A surface that mixes acidic side chains, small nonpolar groups and exposed backbone asks a binder to supply countercharges, close packing and hydrogen bonds at once. The site studied here, on a bacterial acylphosphatase, posed that problem for an antibody Fv. All structures were modeled rather than measured, and every effect on binding should be read as a prediction.

Target sequence: MPAKKILYSGRVQGVGFRYSTKQIASGFEVTGSVKNLPDGRVELLACAQDAEELEAFLAAIDESSLGSLIKERETTAVTPPAGMRGFVIER

Starting Fv: VH: QVQLVQSGAEVKKPGASVKVSCKASGYDFLFEFSHWVRQAPGQGLEWMGRIFPLVGIKKYAPRLQDRVTMTRDTSTSTVYMELSSLRSEDTAVYYCARMQKDEENRDDVWGQGTTVTVSS VL: DVVMTQSPLSLPVTLGQPASISCKSSQSLVDYFGNTRLNWFQQRPGQSPRRLIYKLSNRDSGVPDRFSGSGSGTDFTLKISRVEAEDVGVYYCMQRFQAPYTFGQGTRLEIK

Co-folded model of the target and the binder:
């Protein structure tokens, strides 16, 4: 199952980034989480049944108004965490 | 109230194109995929593809991807499906639908259907 | 593509009696998190399809509890415990596991 962790840098905290990301995720067949990191970045963890669905979700974030808030992305392929359900905002 | 209202019936000749519209109301149109499904007379259902209206990202069924185009107009909350190079086999009722992601406990919403008849 | 095969294609039932519809997939529909991505739809005469069951066994809101879904990763069953007149129509299974999403051929349920 394709899964990625993305670390977003830029004007990404305190601006509704996590809420908007979850709103976009609700339309896609993706599971995962989004949270603020202590260093000012936002961590997105996203999983989908196929890579095309995952990439379409990530593209939707970049092409939305959120894209203008992102300065840098650090993307890592990961193994999906066990027990993950739906798409949630974490603290 | 949540609804999808489609354009009216069409009669076309082989080789022509048809464009069916689907106007959404009562829900967050930009953040929900709009799907298209067709049903030939006396036959089952065939998924044609989907579009995400916020940004226009699309996926088409491979069998149709060379002939189908899905677009949207965010200002009117409307999605469109255009099928080109029509054949008699394309005679069907065409439905637009909001097909829910299962985690949200929200019902599917289907348009009323648009009959497209392709005849010589 | 994932092939969905339904049986029977025609199902006459006496009012008040149970009905059972079978659906088989050409591959497992179980995702990484253990969800079975199998839906059931009802289409009453002259109407648009309506989803009844999602993720194998979960009823949509407003769907009577006489409808139930069950199965394994490739073999699925929709049951109606007591058929009512309003249940007349065609029933479709659909896989939501991978695009292109595909439907079974349909089972026409009729009151005999």
């Amino acid at each position: 199952m394709p899964a990625k962790k993305i670390l977003y840098s830029g004007r990404v905290q305190g601006v509704g980034f996590r809420y908007s990301t979850k709103q976009i995720a609700s339309g896609f067949e993706v599971t995962g989480s989004v949270k603020n990191l202590p260093d000012g970045r936002v961590e997105l963890l996203a999983c989908a049944q196929d890579a095309e669905e995952l990439e379409a979700f990530l593209a939707a974030i970049d092409e939305s108004s959120l894209g203008s808030l992102i300065k840098e992305r650090e993307t890592t392929a990961v193994t999906p965490p066990a027990g993950m359900r739906g798409f949630v905002i974490e603290r | 109230q949540v609804q999808l209202v489609q354009s009216g019936a069409e009669v076309k000749k082989p080789g022509a194109s048809v464009k069916v519209s689907c106007k959404a109301s009562g829900y967050d149109f930009l953040f929900e995929f709009s799907h298209w499904v067709r049903q030939a007379p006396g036959q089952g259902l065939e998924w044609m593809g989907r579009i995400f209206p916020l940004v226009g990202i699309k996926k088409y069924a491979p069998r149709l991807q060379d002939r189908v185009t899905m677009t949207r107009d965010t200002s009117t909350s409307t999605v469109y499906m255009e099928l080109s190079s029509l054949r008699s086999e394309d005679t069907a009722v065409y439905y637009c639908a909001r097909m829910q992601k299962d985690e949200e406990n929200r019902d599917d919403v289907w348009g009323q259907g648009t009959t497209v008849t392709v005849s010589s | 593509d994932v092939v969905m095969t339904q049986s029977p294609l025609s199902l006459p039932v006496t009012l008040g009696q149970p009905a059972s519809i079978s659906c088989k997939s050409s591959q497992s529909l179980v995702d990484y998190f253990g969800n079975t991505r199998l839906n059931w739809f009802q289409q009453r005469p002259g109407q648009s399809p309506r989803r009844l069951i999602y993720k194998l066994s979960n009823r949509d809101s407003g769907v009577p509890d006489r409808f139930s879904g069950s199965g394994s990763g490739t073999d699925f069953t929709l049951k109606i415990s007591r058929v009512e007149a309003e249940d007349v129509g065609v029933y479709y299974c659909m896989q939501r596991f991978q695009a292109p999403y595909t439907f079974g051929q349909g089972t026409r349920l009729e009151i005999k």

Numbering is sequential along each chain and follows no antibody scheme. Binder residues are marked VH or VL, and unmarked residues belong to the target. Each mutant was built on, and compared with, the best design so far, called the template.

## Mutant 1

The VH F33R+R50F+K101N and VL R96K changes were predicted to help binding, and this mutant became the template. In CDR-H1, VH R33 kept the phenylalanine's packing against G27 and F28, hydrogen-bonded to the G27 backbone and took over the E53 salt bridge from VH R50. VH N101 retained the lysine's hydrogen bond to the F28 backbone, and VL K96 still paired with E29. Arginine's combination of packing and charge plausibly helped, but no mutation was isolated.

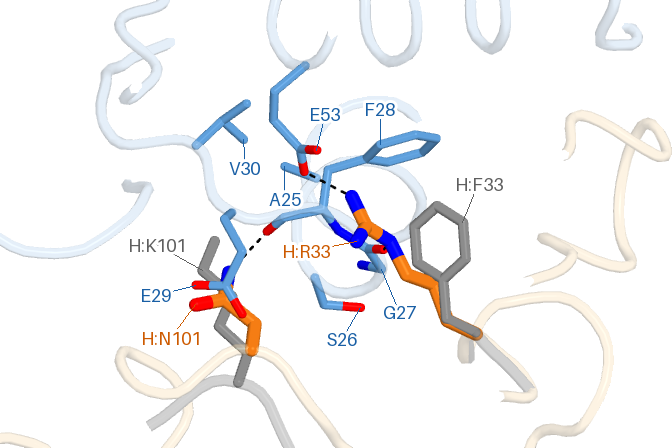
VH K101N+F33R, with old side chains gray, new ones orange, and target residues including G27, F28 and E53 blue. These views use one predicted model apiece and draw its polar contacts as dashes; the description keeps to bonds found in a majority of the models.

## Mutant 2

The sequence containing VH V55R+K59R and VL F33L+Y101H was predicted to bind far more loosely. It could not be placed reliably on the target. In the template, VH V55 had rested against A60, E63 and S64, and VL F33 against M1, T31, P80 and M84, so either patch may have been disturbed.

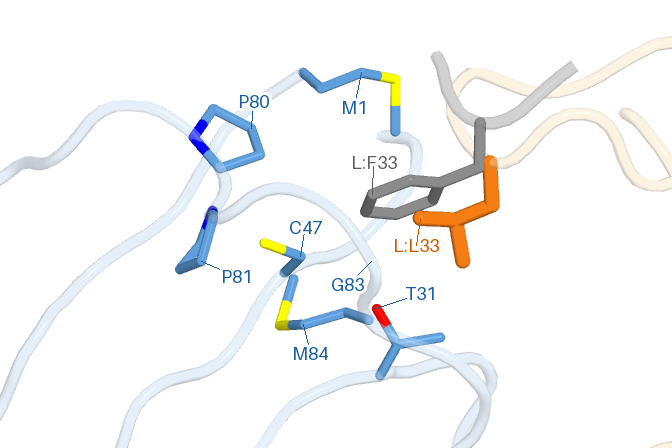
VL F33L with M1, T31, P80 and M84.

## Mutant 3

The computed verdict on VH V55L+N101H+D102R+E104S was greatly reduced binding. No dependable complex emerged. Removing VH D102 from beside the like-charged E29 might have relieved repulsion, but the CDR-H3 residues that bonded to F28 and packed against S26 were replaced too, leaving the cause unresolved.

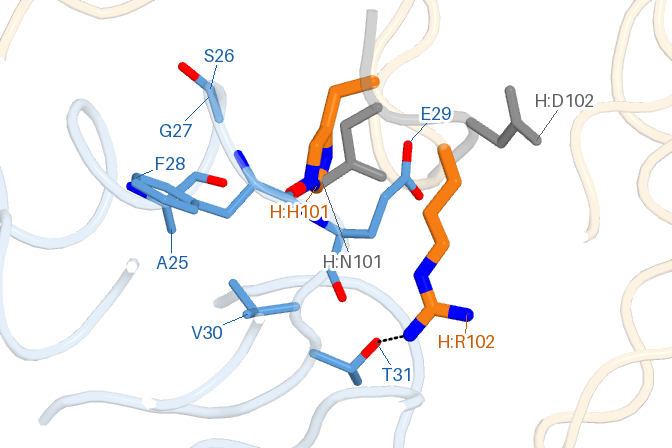
VH N101H+D102R with S26, F28 and E29.

## Mutant 4

Given VL K96V, the mutant was expected to fall far short of the template in binding. Valine could not replace the salt bridge from this CDR-L3 lysine to E29, and the binding geometry became uncertain. The charge pair therefore appeared to be an anchor.

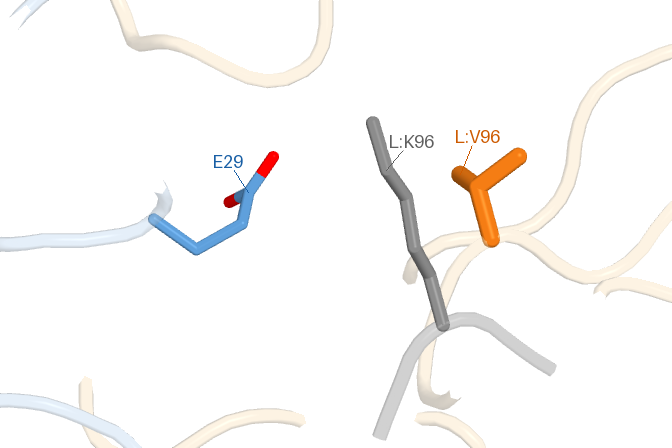
VL K96V with E29.

## Mutant 5

Engineered into the template, VH Q100E sharply loosened predicted binding. The CDR-H3 glutamine had only grazed E29, and the glutamate made no stable contact, although VH E103 gained a hydrogen bond to T31. These contacts did not explain the loss; extra negative charge near an acidic surface was one possible cause.

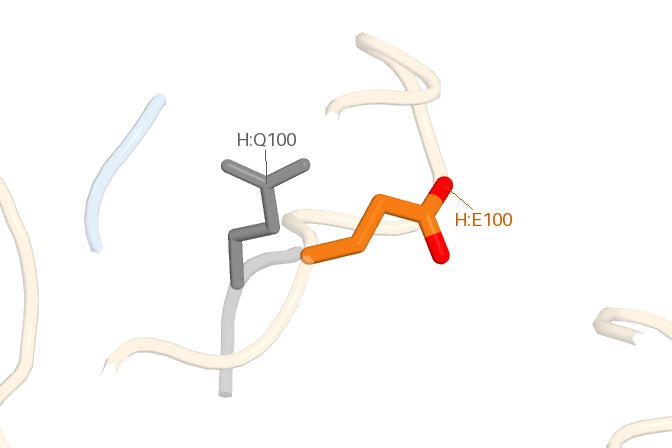
VH Q100E, with no target residue near enough to draw.

## Mutant 6

The VH R33F+N101K+E103T and VL Y32F changes were roughly neutral for predicted binding and were not kept. The Fv shifted, drawing VH F31 and VH F52 off I24. VH F33 lay against E52, E53 and A56, while VH K101 assumed the E53 salt bridge, perhaps compensating for the missing arginine.

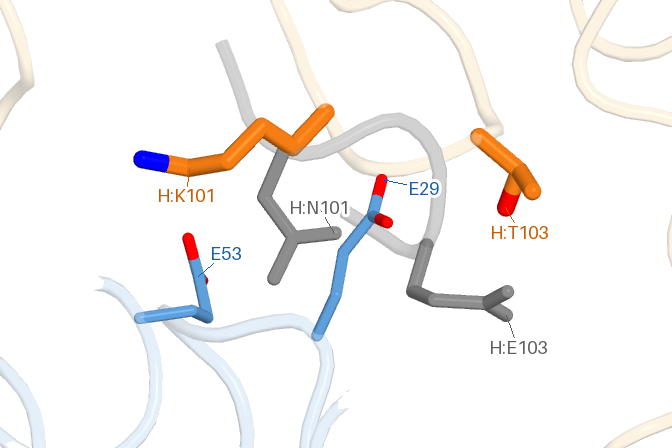
VH N101K+E103T with E29 and E53, the old binder overlaid on the new pose.

## Mutant 7

The sequence containing VH E32R was predicted to bind more tightly and became the template. The CDR-H1 glutamate had made no lasting contact, whereas arginine hydrogen-bonded to S26 and its backbone. A long hydrogen-bond donor apparently suited this helix end, and the charge reversal may also have complemented the acidic site.

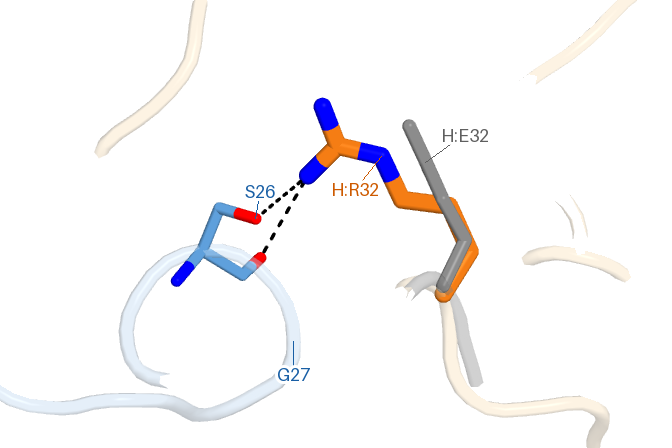
VH E32R with S26 and G27.

## Mutant 8

The modeled verdict on VH N101D with VL Y32F+F33M+F97H was reduced binding. VH D101 gave up hydrogen bonds to the S26 and F28 backbone and set a negative charge beside E29. VL M33 kept only the T31 contact, while VL F32 moved from P80 toward Q49. Repulsion and lost packing may both have contributed.

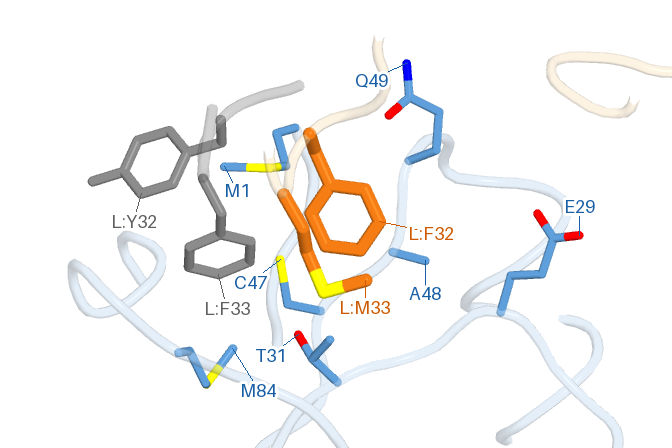
VL Y32F+F33M with M1, T31, Q49 and M84.

## Mutant 9

Given VH R32L+R33G+V55L and VL F97M, binding was expected to fall well below the template's. Removing both arginines eliminated their hydrogen bonds to S26 and G27 and the E53 salt bridge, which neither leucine nor glycine side chains could restore. The Fv also moved, leaving VH L55 against A59.

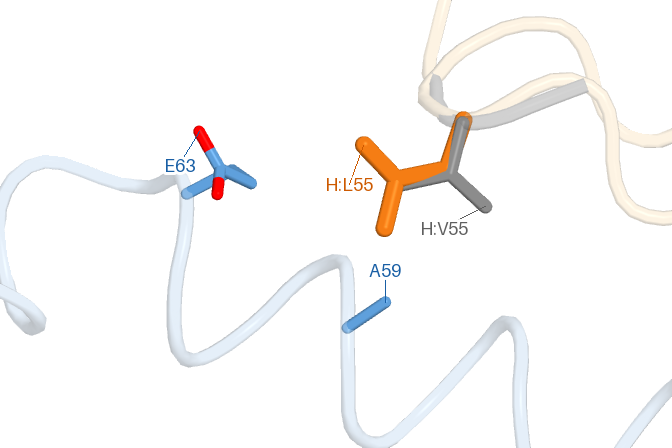
VH V55L with A59 and E63, the old binder overlaid on the new pose.

## Mutant 10

Introduced into the template, VL D31N roughly preserved predicted binding and was not retained. This CDR-L1 position exchanged a glancing contact with Q49 for packing against M1, and VL F33 reached C47. The aspartate's charge seemed to matter little there.

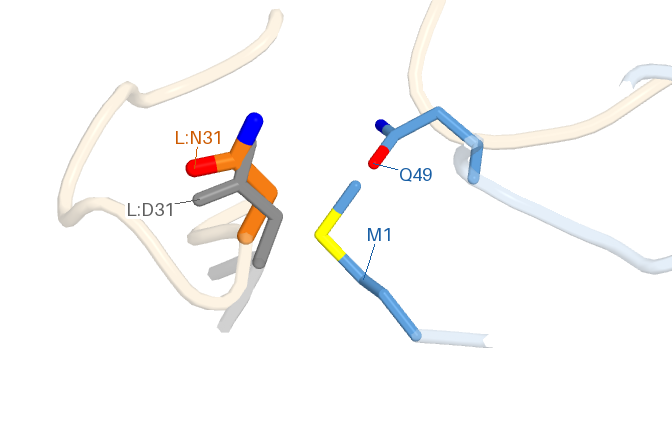
VL D31N with M1 and Q49.

## Mutant 11

The VH F52V+V55R+E103R and VL F33R changes were predicted to hurt binding severely. In a displaced complex, VH V52 touched only A56, whereas phenylalanine had covered I24, G27, F28 and A60. VL R33 lost the contacts with M1, P80 and M84. A new salt bridge from VH R55 to E63 apparently could not offset the lost aromatic packing.

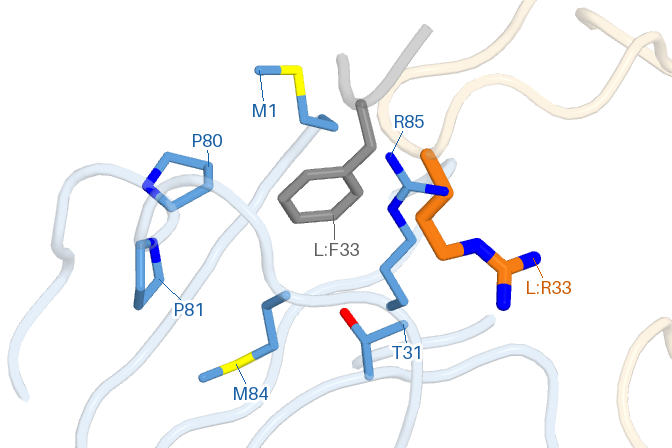
VL F33R with M1, T31, M84 and R85.

## Mutant 12

The sequence containing VH R33Y was computed to bind much more loosely. No reliable orientation was found. Tyrosine could offer bulk and a hydroxyl but no charge for E53, suggesting that the arginine's salt bridge and its hold on G27 mattered in this template.

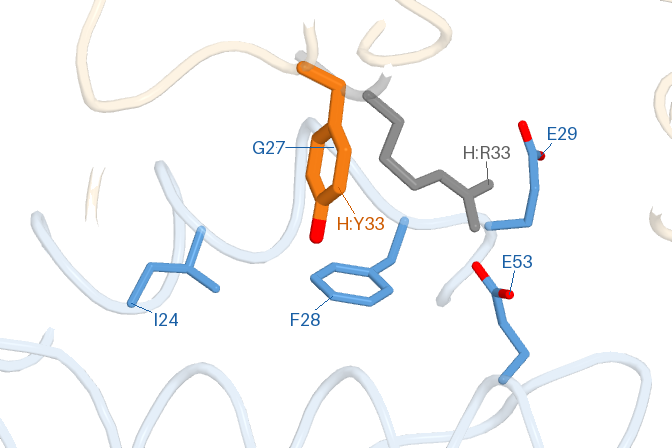
VH R33Y with G27, F28 and E53.

## Mutant 13

The predicted verdict on VH R33F+N101K+E103D with VL F33Y was much weaker binding. VH F33 packed against G27 and F28 without pairing with E53, and this time VH K101 bonded to the A25 and F28 backbone instead of replacing that bridge. VH D103 also lay near E29, probably adding repulsion.

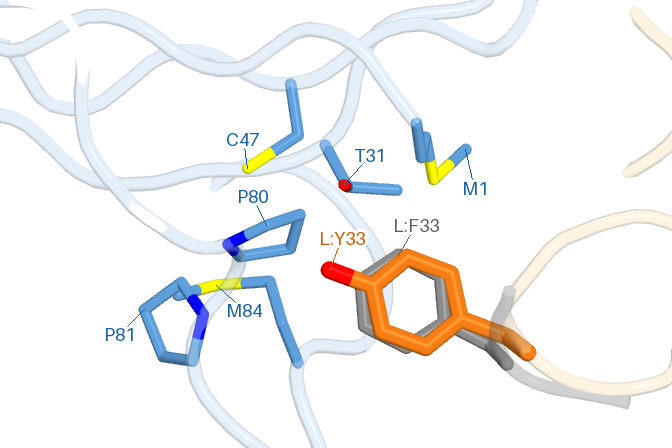
VL F33Y with M1, T31, P80 and M84.

## Mutant 14

Given VH R32K and VL F33Y+L56G+F97I, the mutant was expected to bind about as well as the template, which stayed in place. VH K32 kept a hydrogen bond to S26, and VL I97 still met Q49. VL Y33 packed against M1, A82 and M84 and bonded to the P81 backbone, possibly balancing the bond lost between VL Y32 and P80. VL position 56 made no persistent contact in either form.

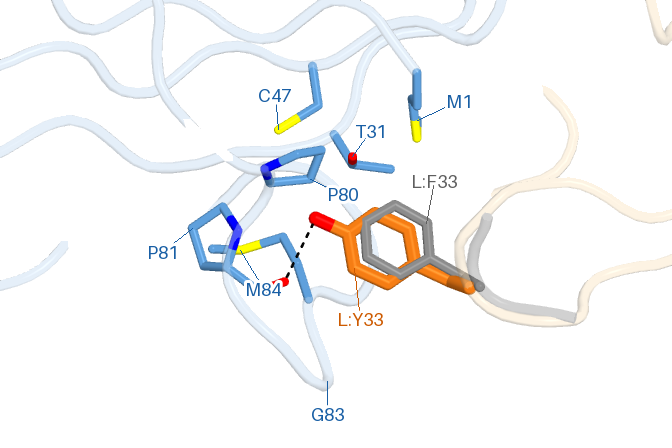
VL F33Y with M1, P81 and M84.

## Mutant 15

Built into the template, VH N101P+E103D and VL Y32R+Y101F loosened modeled binding. Lacking a donor, VH P101 could not keep the hydrogen bonds to the S26 and F28 backbone. VL R32 still lay against M1 and P80 but lost the bond to P80, and VH D103 left G86. The individual costs could not be separated.

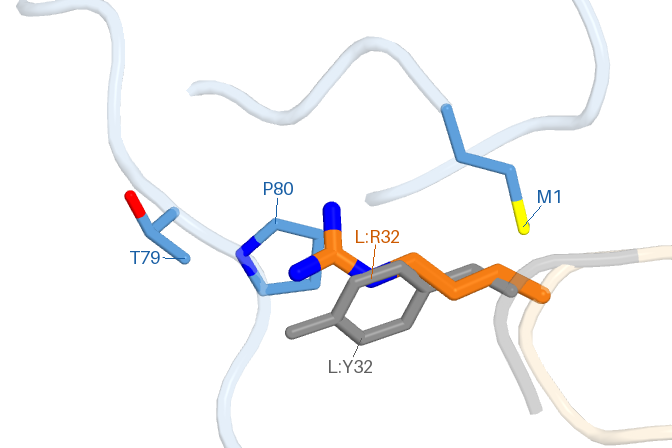
VL Y32R with M1, T79 and P80.

## Mutant 16

The VH V55I change was predicted to hurt binding greatly. In CDR-H2, isoleucine kept contact with A60 and E63 but not S64, and VH R32 lost its bond to the S26 backbone. The added bulk may have disturbed a close fit, although these modest changes did not fully explain so large a loss.

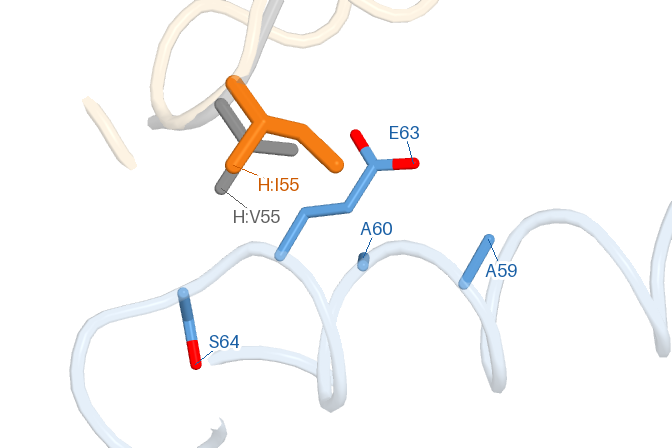
VH V55I with A60, E63 and S64.

## Mutant 17

The sequence containing VH R33F+N101K and VL Y32F+F97L was predicted to bind far more loosely. The Fv shifted, VH F31 left Q23 and I24, and VH R32 released the S26 backbone. Unlike in mutant 6, VH K101 did not inherit the E53 salt bridge, which may partly account for the difference.

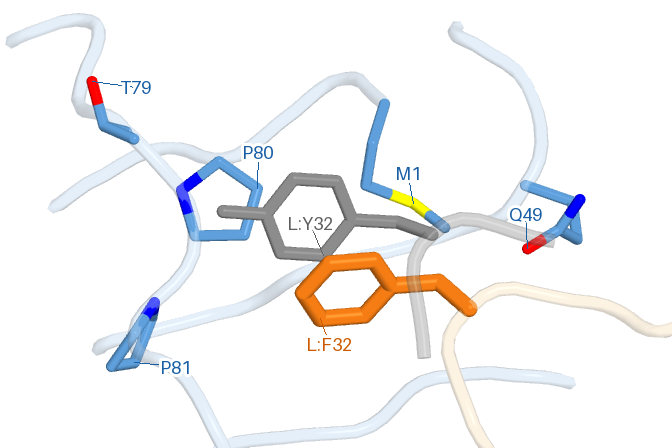
VL Y32F with M1, Q49 and P80.

## Final design and site preferences

The best design was mutant 7, carrying VH E32R+F33R+R50F+K101N and VL R96K. Its interface was modeled with confidence, and its predicted binding was far better than that of the starting Fv.

Final Fv: VH: QVQLVQSGAEVKKPGASVKVSCKASGYDFLFRRSHWVRQAPGQGLEWMGFIFPLVGIKKYAPRLQDRVTMTRDTSTSTVYMELSSLRSEDTAVYYCARMQNDEENRDDVWGQGTTVTVSS VL: DVVMTQSPLSLPVTLGQPASISCKSSQSLVDYFGNTRLNWFQQRPGQSPRRLIYKLSNRDSGVPDRFSGSGSGTDFTLKISRVEAEDVGVYYCMQKFQAPYTFGQGTRLEIK

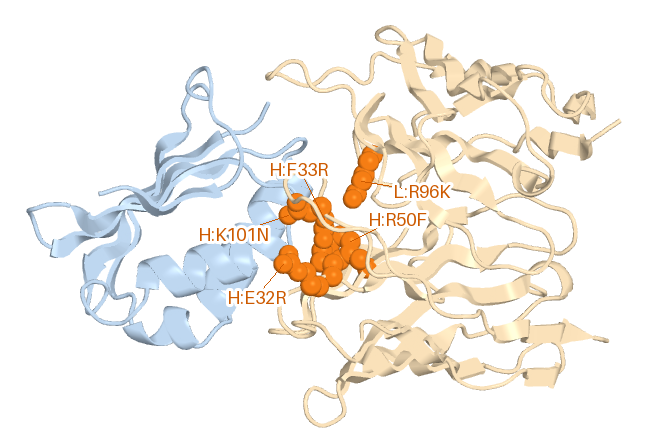
The final complex, with the target pale blue, the binder pale orange and side chains that differ from the start as orange spheres.

The predictions favored positive charges facing the target's glutamates: VH R33 at E53, VL K96 and VL R37 at E29, and VH K59 at E52. Single mutations supported the first two. They also favored hydrogen-bond donors along S26 to F28, supplied by VH R33, VH N101 and arginine, or perhaps lysine, at VH position 32.

Around these polar contacts, the favored interface placed aromatic VH F31 and VH F52 over I24, aromatic VL Y32 and VL F33 over M1 and P80, and a compact valine at VH position 55, where even isoleucine was costly. The predictions argued against enlarging that valine, adding acidic residues near E29, removing the charge of VL K96 or leaving E53 unpaired. Less directly, through combined mutations, they also disfavored giving up the rings of VH F52 and VL F33.